Interviewer: The target is UPF0738 protein E6W99_14745, from Bacillaceae.

Target sequence: MNKRIELTEAVIDNNQLVLKPVSLPTGLENLVAKGQMLVDSDQLAFIYILETADEFVYAGLPHTIWTNLKEAKDKQLDVIAKINEQEIRLVDFFDELEYLLENIKGNANYGEDMEKKVVELFSLK

Starting binder sequence: DLDDYVIPPFFIRVNLDKDDPDKVLIMGMRATKKEAIEIMEHMAKEGDDPNVDVALLDEDGKVVKIYERQ

All structures and binding effects here are inferred by computation, not observed in experiments.

How does the first variant, F11->Q + I26->S, fare?

Designer: It ranks lower than the start, which remains our reference, the best design so far. Binder F11, on the first strand, rests against target N109 and Y110, while I26, on the second, only grazes the target. With both made polar, the binder cannot be placed reliably. Lost hydrophobic packing is a plausible cause, but neither replacement can be blamed alone.

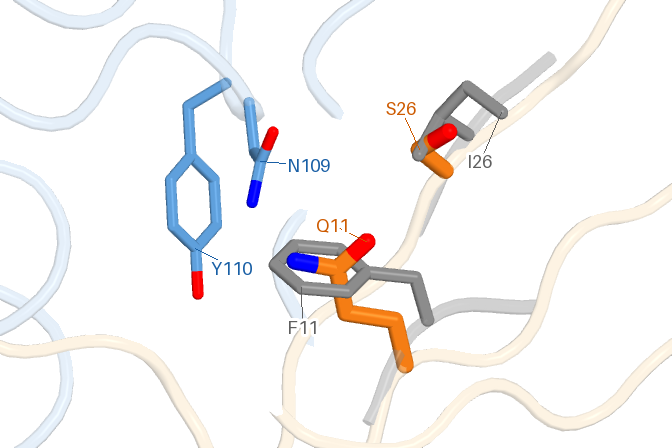
F11->Q + I26->S beside target N109 and Y110, with old side chains gray, new ones orange and target residues blue. In every panel, a dashed line is a polar contact in that particular model; the text follows the consensus of the predictions, so the two can differ.

Interviewer: What about M43->D, in the binder's first helix?

Designer: It is predicted to impair binding. M43 lies against target M1 and Y58, and its backbone hydrogen-bonds to target N2. Aspartate yields no dependable complex, perhaps because a short, charged side chain suits those largely nonpolar neighbors poorly.

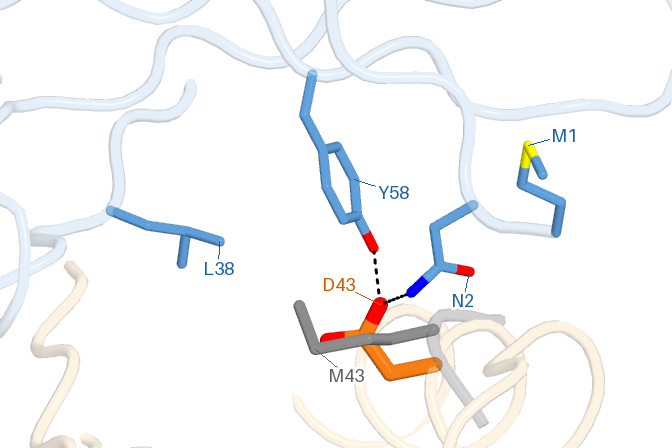
M43->D with target M1, N2, L38 and Y58.

Interviewer: And F11->T + R30->L?

Designer: The calculation disfavors the pair. Besides the F11 ring, it removes an arginine that forms a salt bridge with target E96 and leans on target Y99. The binding arrangement becomes uncertain, and either loss could be responsible.

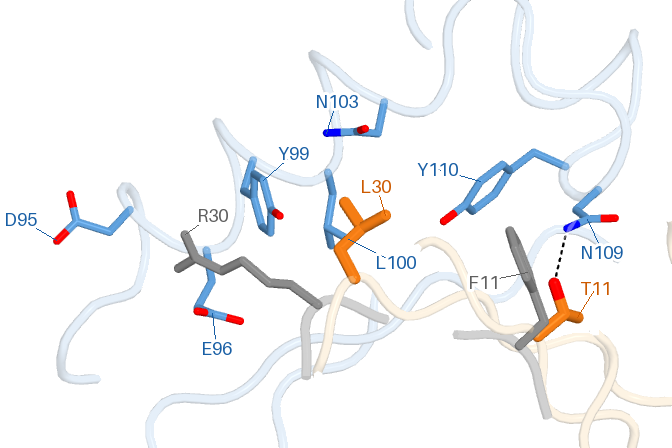
F11->T + R30->L among target residues including E96, Y99, N109 and Y110.

Interviewer: What does R30->A do by itself?

Designer: It ranks lower, with no trustworthy placement. Alanine could in principle keep the backbone hydrogen bond to target Q36, but it has neither the charge for target E96 nor the reach for Y99. That suggests the arginine side chain itself matters.

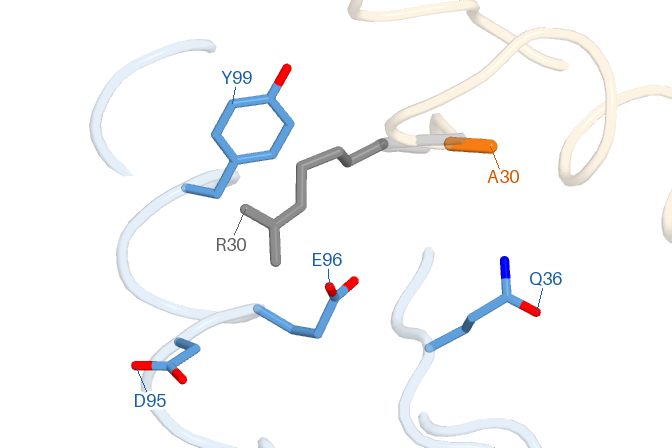
R30->A with target Q36, D95, E96 and Y99.

Interviewer: Next door on that second strand, how does M29->Y do?

Designer: It is inferior by the score. Binder M29 nestles against L38 on a target strand. Tyrosine gives no reliable structure to inspect, but its rigid ring and hydroxyl may fit poorly where a flexible, nonpolar chain sits.

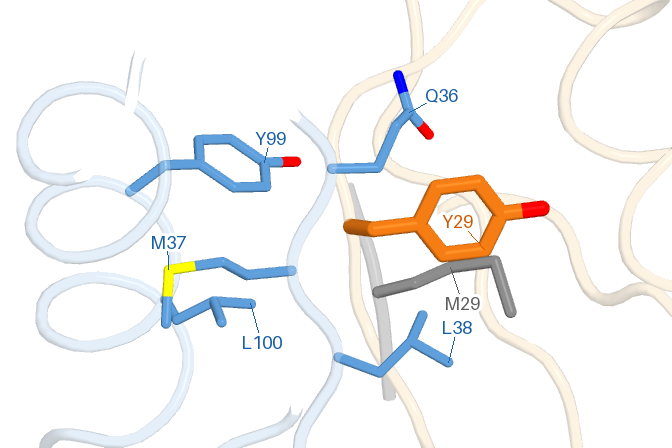
M29->Y with target Q36, M37, L38, Y99 and L100.

Interviewer: What happens with P9->W?

Designer: Binding is predicted to be impaired. This first-strand proline meets N103 on a target helix. Tryptophan adds considerable bulk and releases proline's backbone constraint, and either might explain why the binder's position is left unresolved.

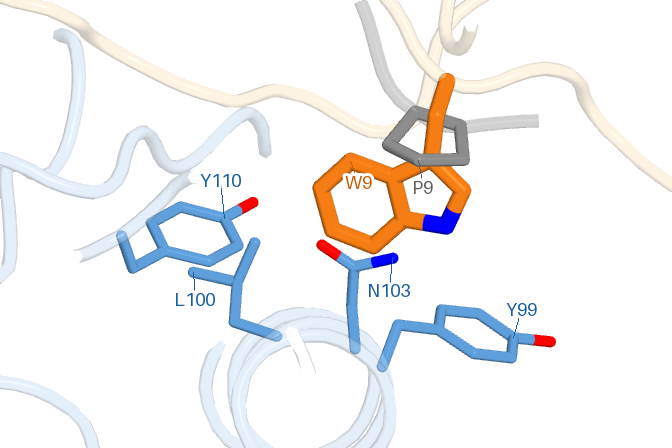
P9->W with target Y99, L100, N103 and Y110.

Interviewer: Back at binder position 29, what about M29->N?

Designer: It is disfavored too, again without a credible complex. Asparagine is probably too short and polar for target L38. Since both a larger and a smaller residue rank below methionine, I infer that this spot prefers an adaptable hydrophobic chain.

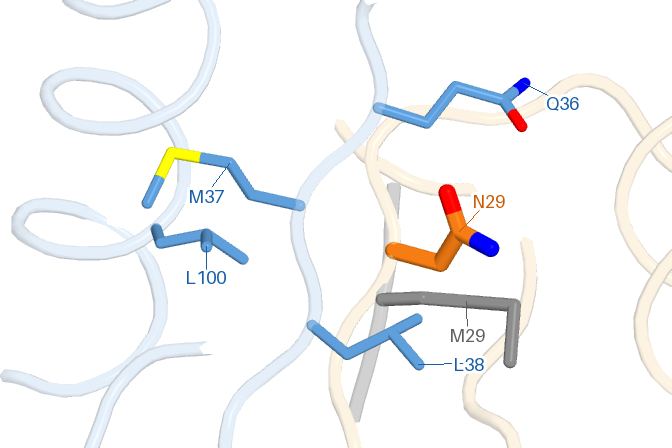
M29->N with target Q36, M37, L38 and L100.

Interviewer: How does G47->Y, in a binder loop, compare?

Designer: It is predicted to improve binding and becomes the reference. Glycine only brushes target N2, whereas tyrosine lightly contacts target M1. Elsewhere, the backbone of binder I26 gains a hydrogen bond to target D42. The ring may give the target's N-terminus a surface to settle on, though so faint a contact hardly explains the result.

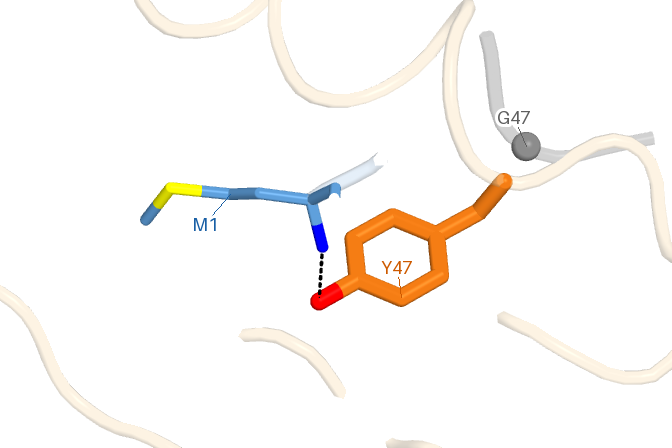
G47->Y beside target M1.

Interviewer: With Y47 in place, what comes of P8->K + M27->F?

Designer: That variant ranks far higher, and both replacements carry forward. Binder position 8 only skims target Y99, before and after. At position 27, methionine contacts target V39 and D40, while phenylalanine lies against D40 and I47. Binder R30 also gains packing with target E96, although binder I7 loses its backbone hydrogen bond to target Y99. A ring covering hydrophobic I47 is an appealing explanation, but this comparison cannot divide the credit.

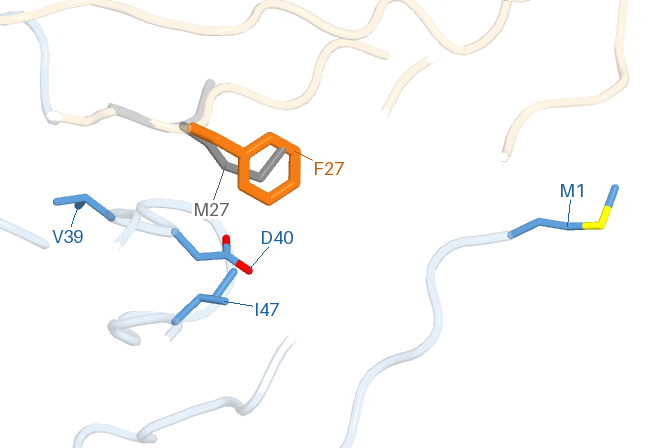
M27->F with target M1, V39, D40 and I47.

Interviewer: Where does L25->Y stand against this new reference?

Designer: It ranks lower. Leucine, on the second strand, sits snugly against target D42, which tyrosine scarcely meets. Despite some new contacts elsewhere, binder I26 loses its hydrogen bond to D42, and binder R30 its salt bridge to target E96. The larger ring may shift how the strand is seated.

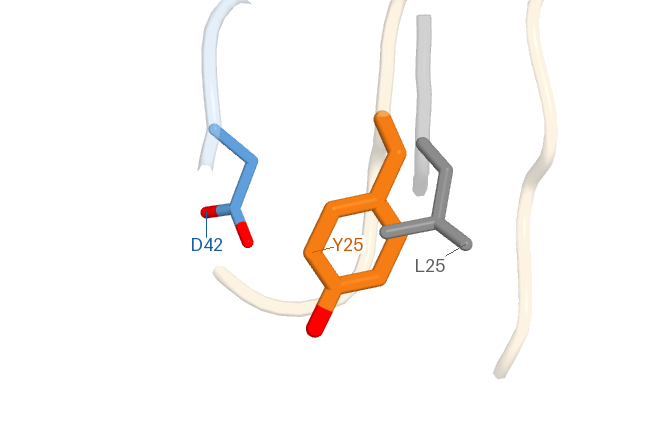
L25->Y beside target D42.

Interviewer: And F27->N?

Designer: It is predicted to impair binding greatly. Close contact with target D40 and I47 dwindles to a graze, binder P9 comes away from target N103, and the bond from binder I26 to target D42 disappears. This single replacement supports a large hydrophobic side chain at position 27, though it says nothing about binder K8.

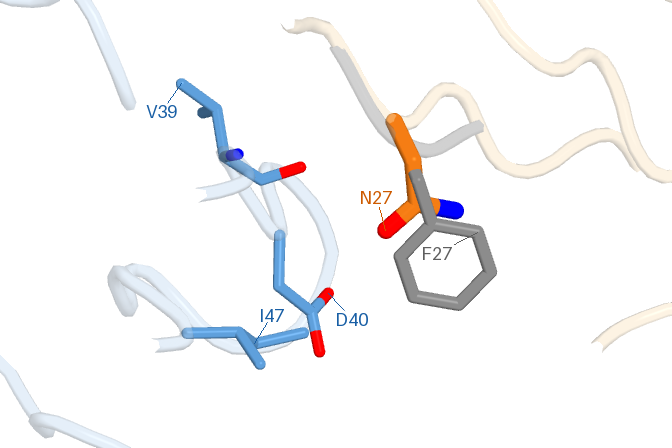
F27->N with target V39, D40 and I47.

Interviewer: What does the charge reversal E59->K do?

Designer: The calculation disfavors it. This binder loop residue hydrogen-bonds to target N109 through its backbone, and lysine keeps that bond. Binder I26 loses its bond to target D42, but the local contacts don't explain the result.

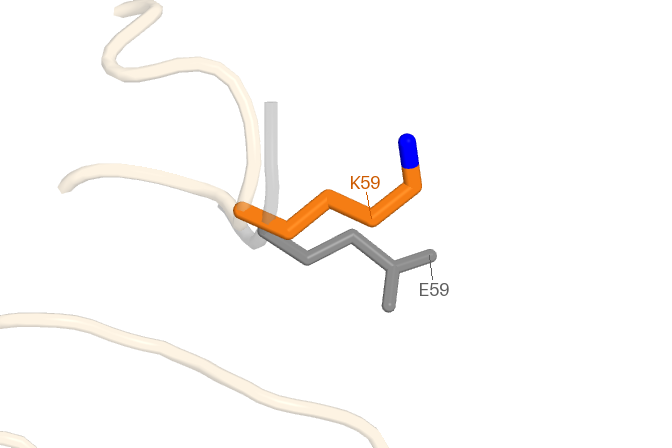
E59->K, with no target residue near enough to draw.

Interviewer: Returning to the helix, how about H42->W?

Designer: It is inferior by the score. Histidine rests on target F56, and tryptophan spreads across target D54 and E55 as well. Broader contact need not help: covering acidic residues with a mostly nonpolar ring may cost them favorable interactions with water.

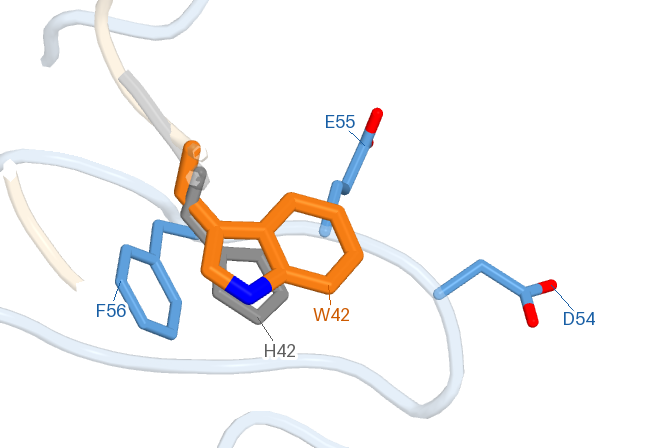
H42->W with target D54, E55 and F56.

Interviewer: What is the outcome of E46->D?

Designer: It is favored and joins the reference. Glutamate makes only glancing contacts around the target's N-terminus. Aspartate tucks against target M1, N2, K3 and Y58, hydrogen-bonding to the backbone of N2 and K3. Binder E38 gains a salt bridge to target K34, and binder M43 and Y47 gain hydrogen bonds to target Y58 and M1, respectively, though binder P9 loses its packing. With the charge unchanged, the shorter chain probably positions its carboxylate better for the target backbone.

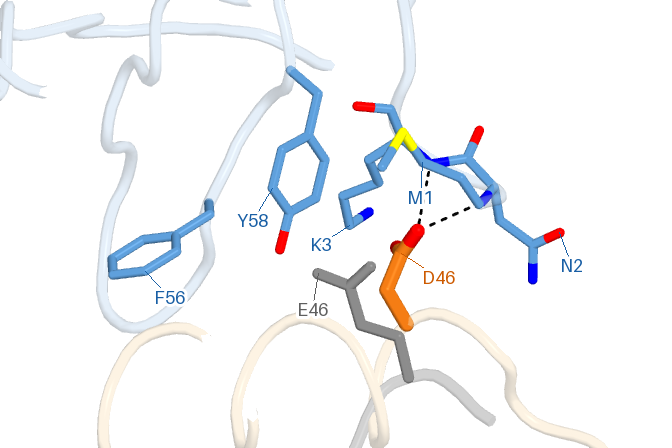
E46->D with target M1, N2, K3, F56 and Y58.

Interviewer: How does F11->M fare on that background?

Designer: It ranks lower. Phenylalanine engages target N109 and Y110, while methionine just reaches N109. Binder H42, M43 and D46 also lose hydrogen bonds to the target. Hydrophobicity alone seems insufficient here, and a preference for a ring would fit the earlier paired variants containing glutamine or threonine.

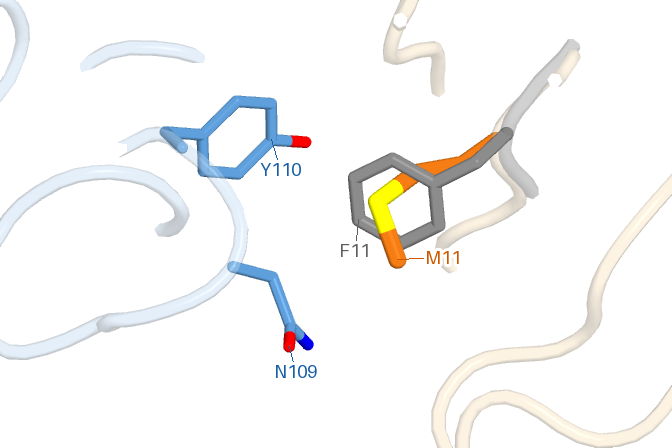
F11->M beside target N109 and Y110.

Interviewer: And E38->D, in the helix?

Designer: It ranks about level, so the reference keeps E38. The salt bridge to target K34 disappears, leaving aspartate in faint contact with target F56. That bridge apparently contributes little, as is common where water competes for the charges.

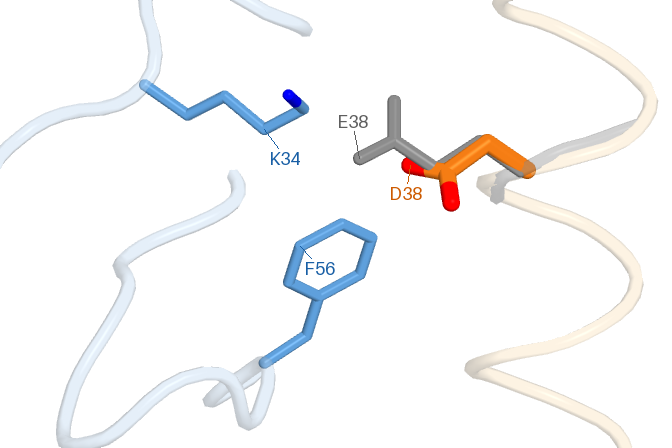
E38->D with target K34 and F56.

Interviewer: What about Y47->V?

Designer: Valine is predicted to impair binding. Tyrosine by now lies against target M1 and hydrogen-bonds to its backbone, whereas valine makes no lasting target contact. Binder I39 also loses packing with target F56, and binder M43 its bond to target Y58. Like glycine, valine lacks tyrosine's reach and hydroxyl, which may explain why each ranks lower.

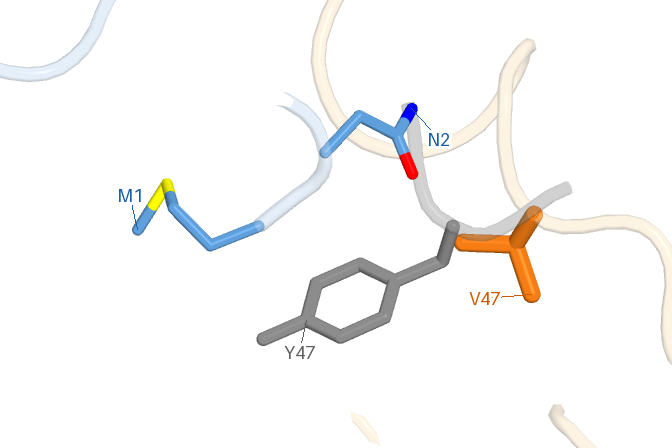
Y47->V with target M1 and N2.

Interviewer: Which design is best overall?

Designer: The one carrying P8->K + M27->F + E46->D + G47->Y. It ranks far higher than the start, and its interface is predicted with confidence.

Its sequence: DLDDYVIKPFFIRVNLDKDDPDKVLIFGMRATKKEAIEIMEHMAKDYDDPNVDVALLDEDGKVVKIYERQ

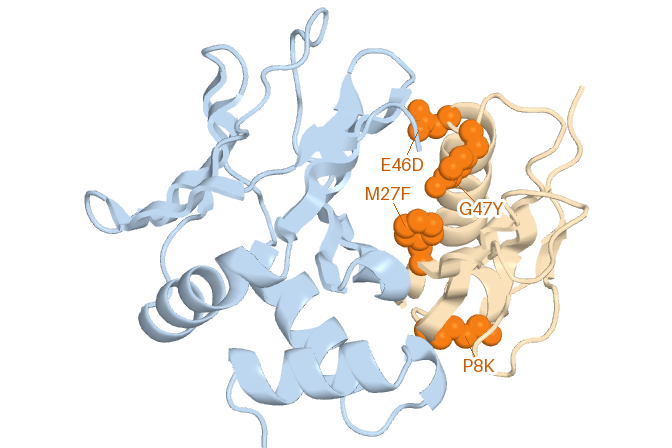
The whole final complex, with the target pale blue, the binder pale orange and side chains that differ from the start as orange spheres.

Interviewer: So what does this target want from a binder?

Designer: The predictions favor a strand laid along the target's own, with binder G28 bonded backbone to backbone with target V39. On that strand they prefer leucine at 25 against target D42, a large hydrophobic ring at 27 over target D40 and I47, flexible methionine at 29 against target L38, and arginine at 30 for target E96 and Y99. On the first strand, they favor phenylalanine at 11 against target N109 and Y110.

The binder's helix supplies I39 and H42 against target F56, and nonpolar M43 against target M1 and Y58. For the target's N-terminus, the calculation prefers a short carboxylate at binder position 46 and tyrosine at 47, both bonding to the target backbone. The salt bridge from binder position 38 appears dispensable.

On the binder, the predictions argue against short polar or charged side chains at 27, 29 and 43, bulky rings at 9, 25 and 29, tryptophan at 42, lysine at 59, and giving up F11, R30 or Y47.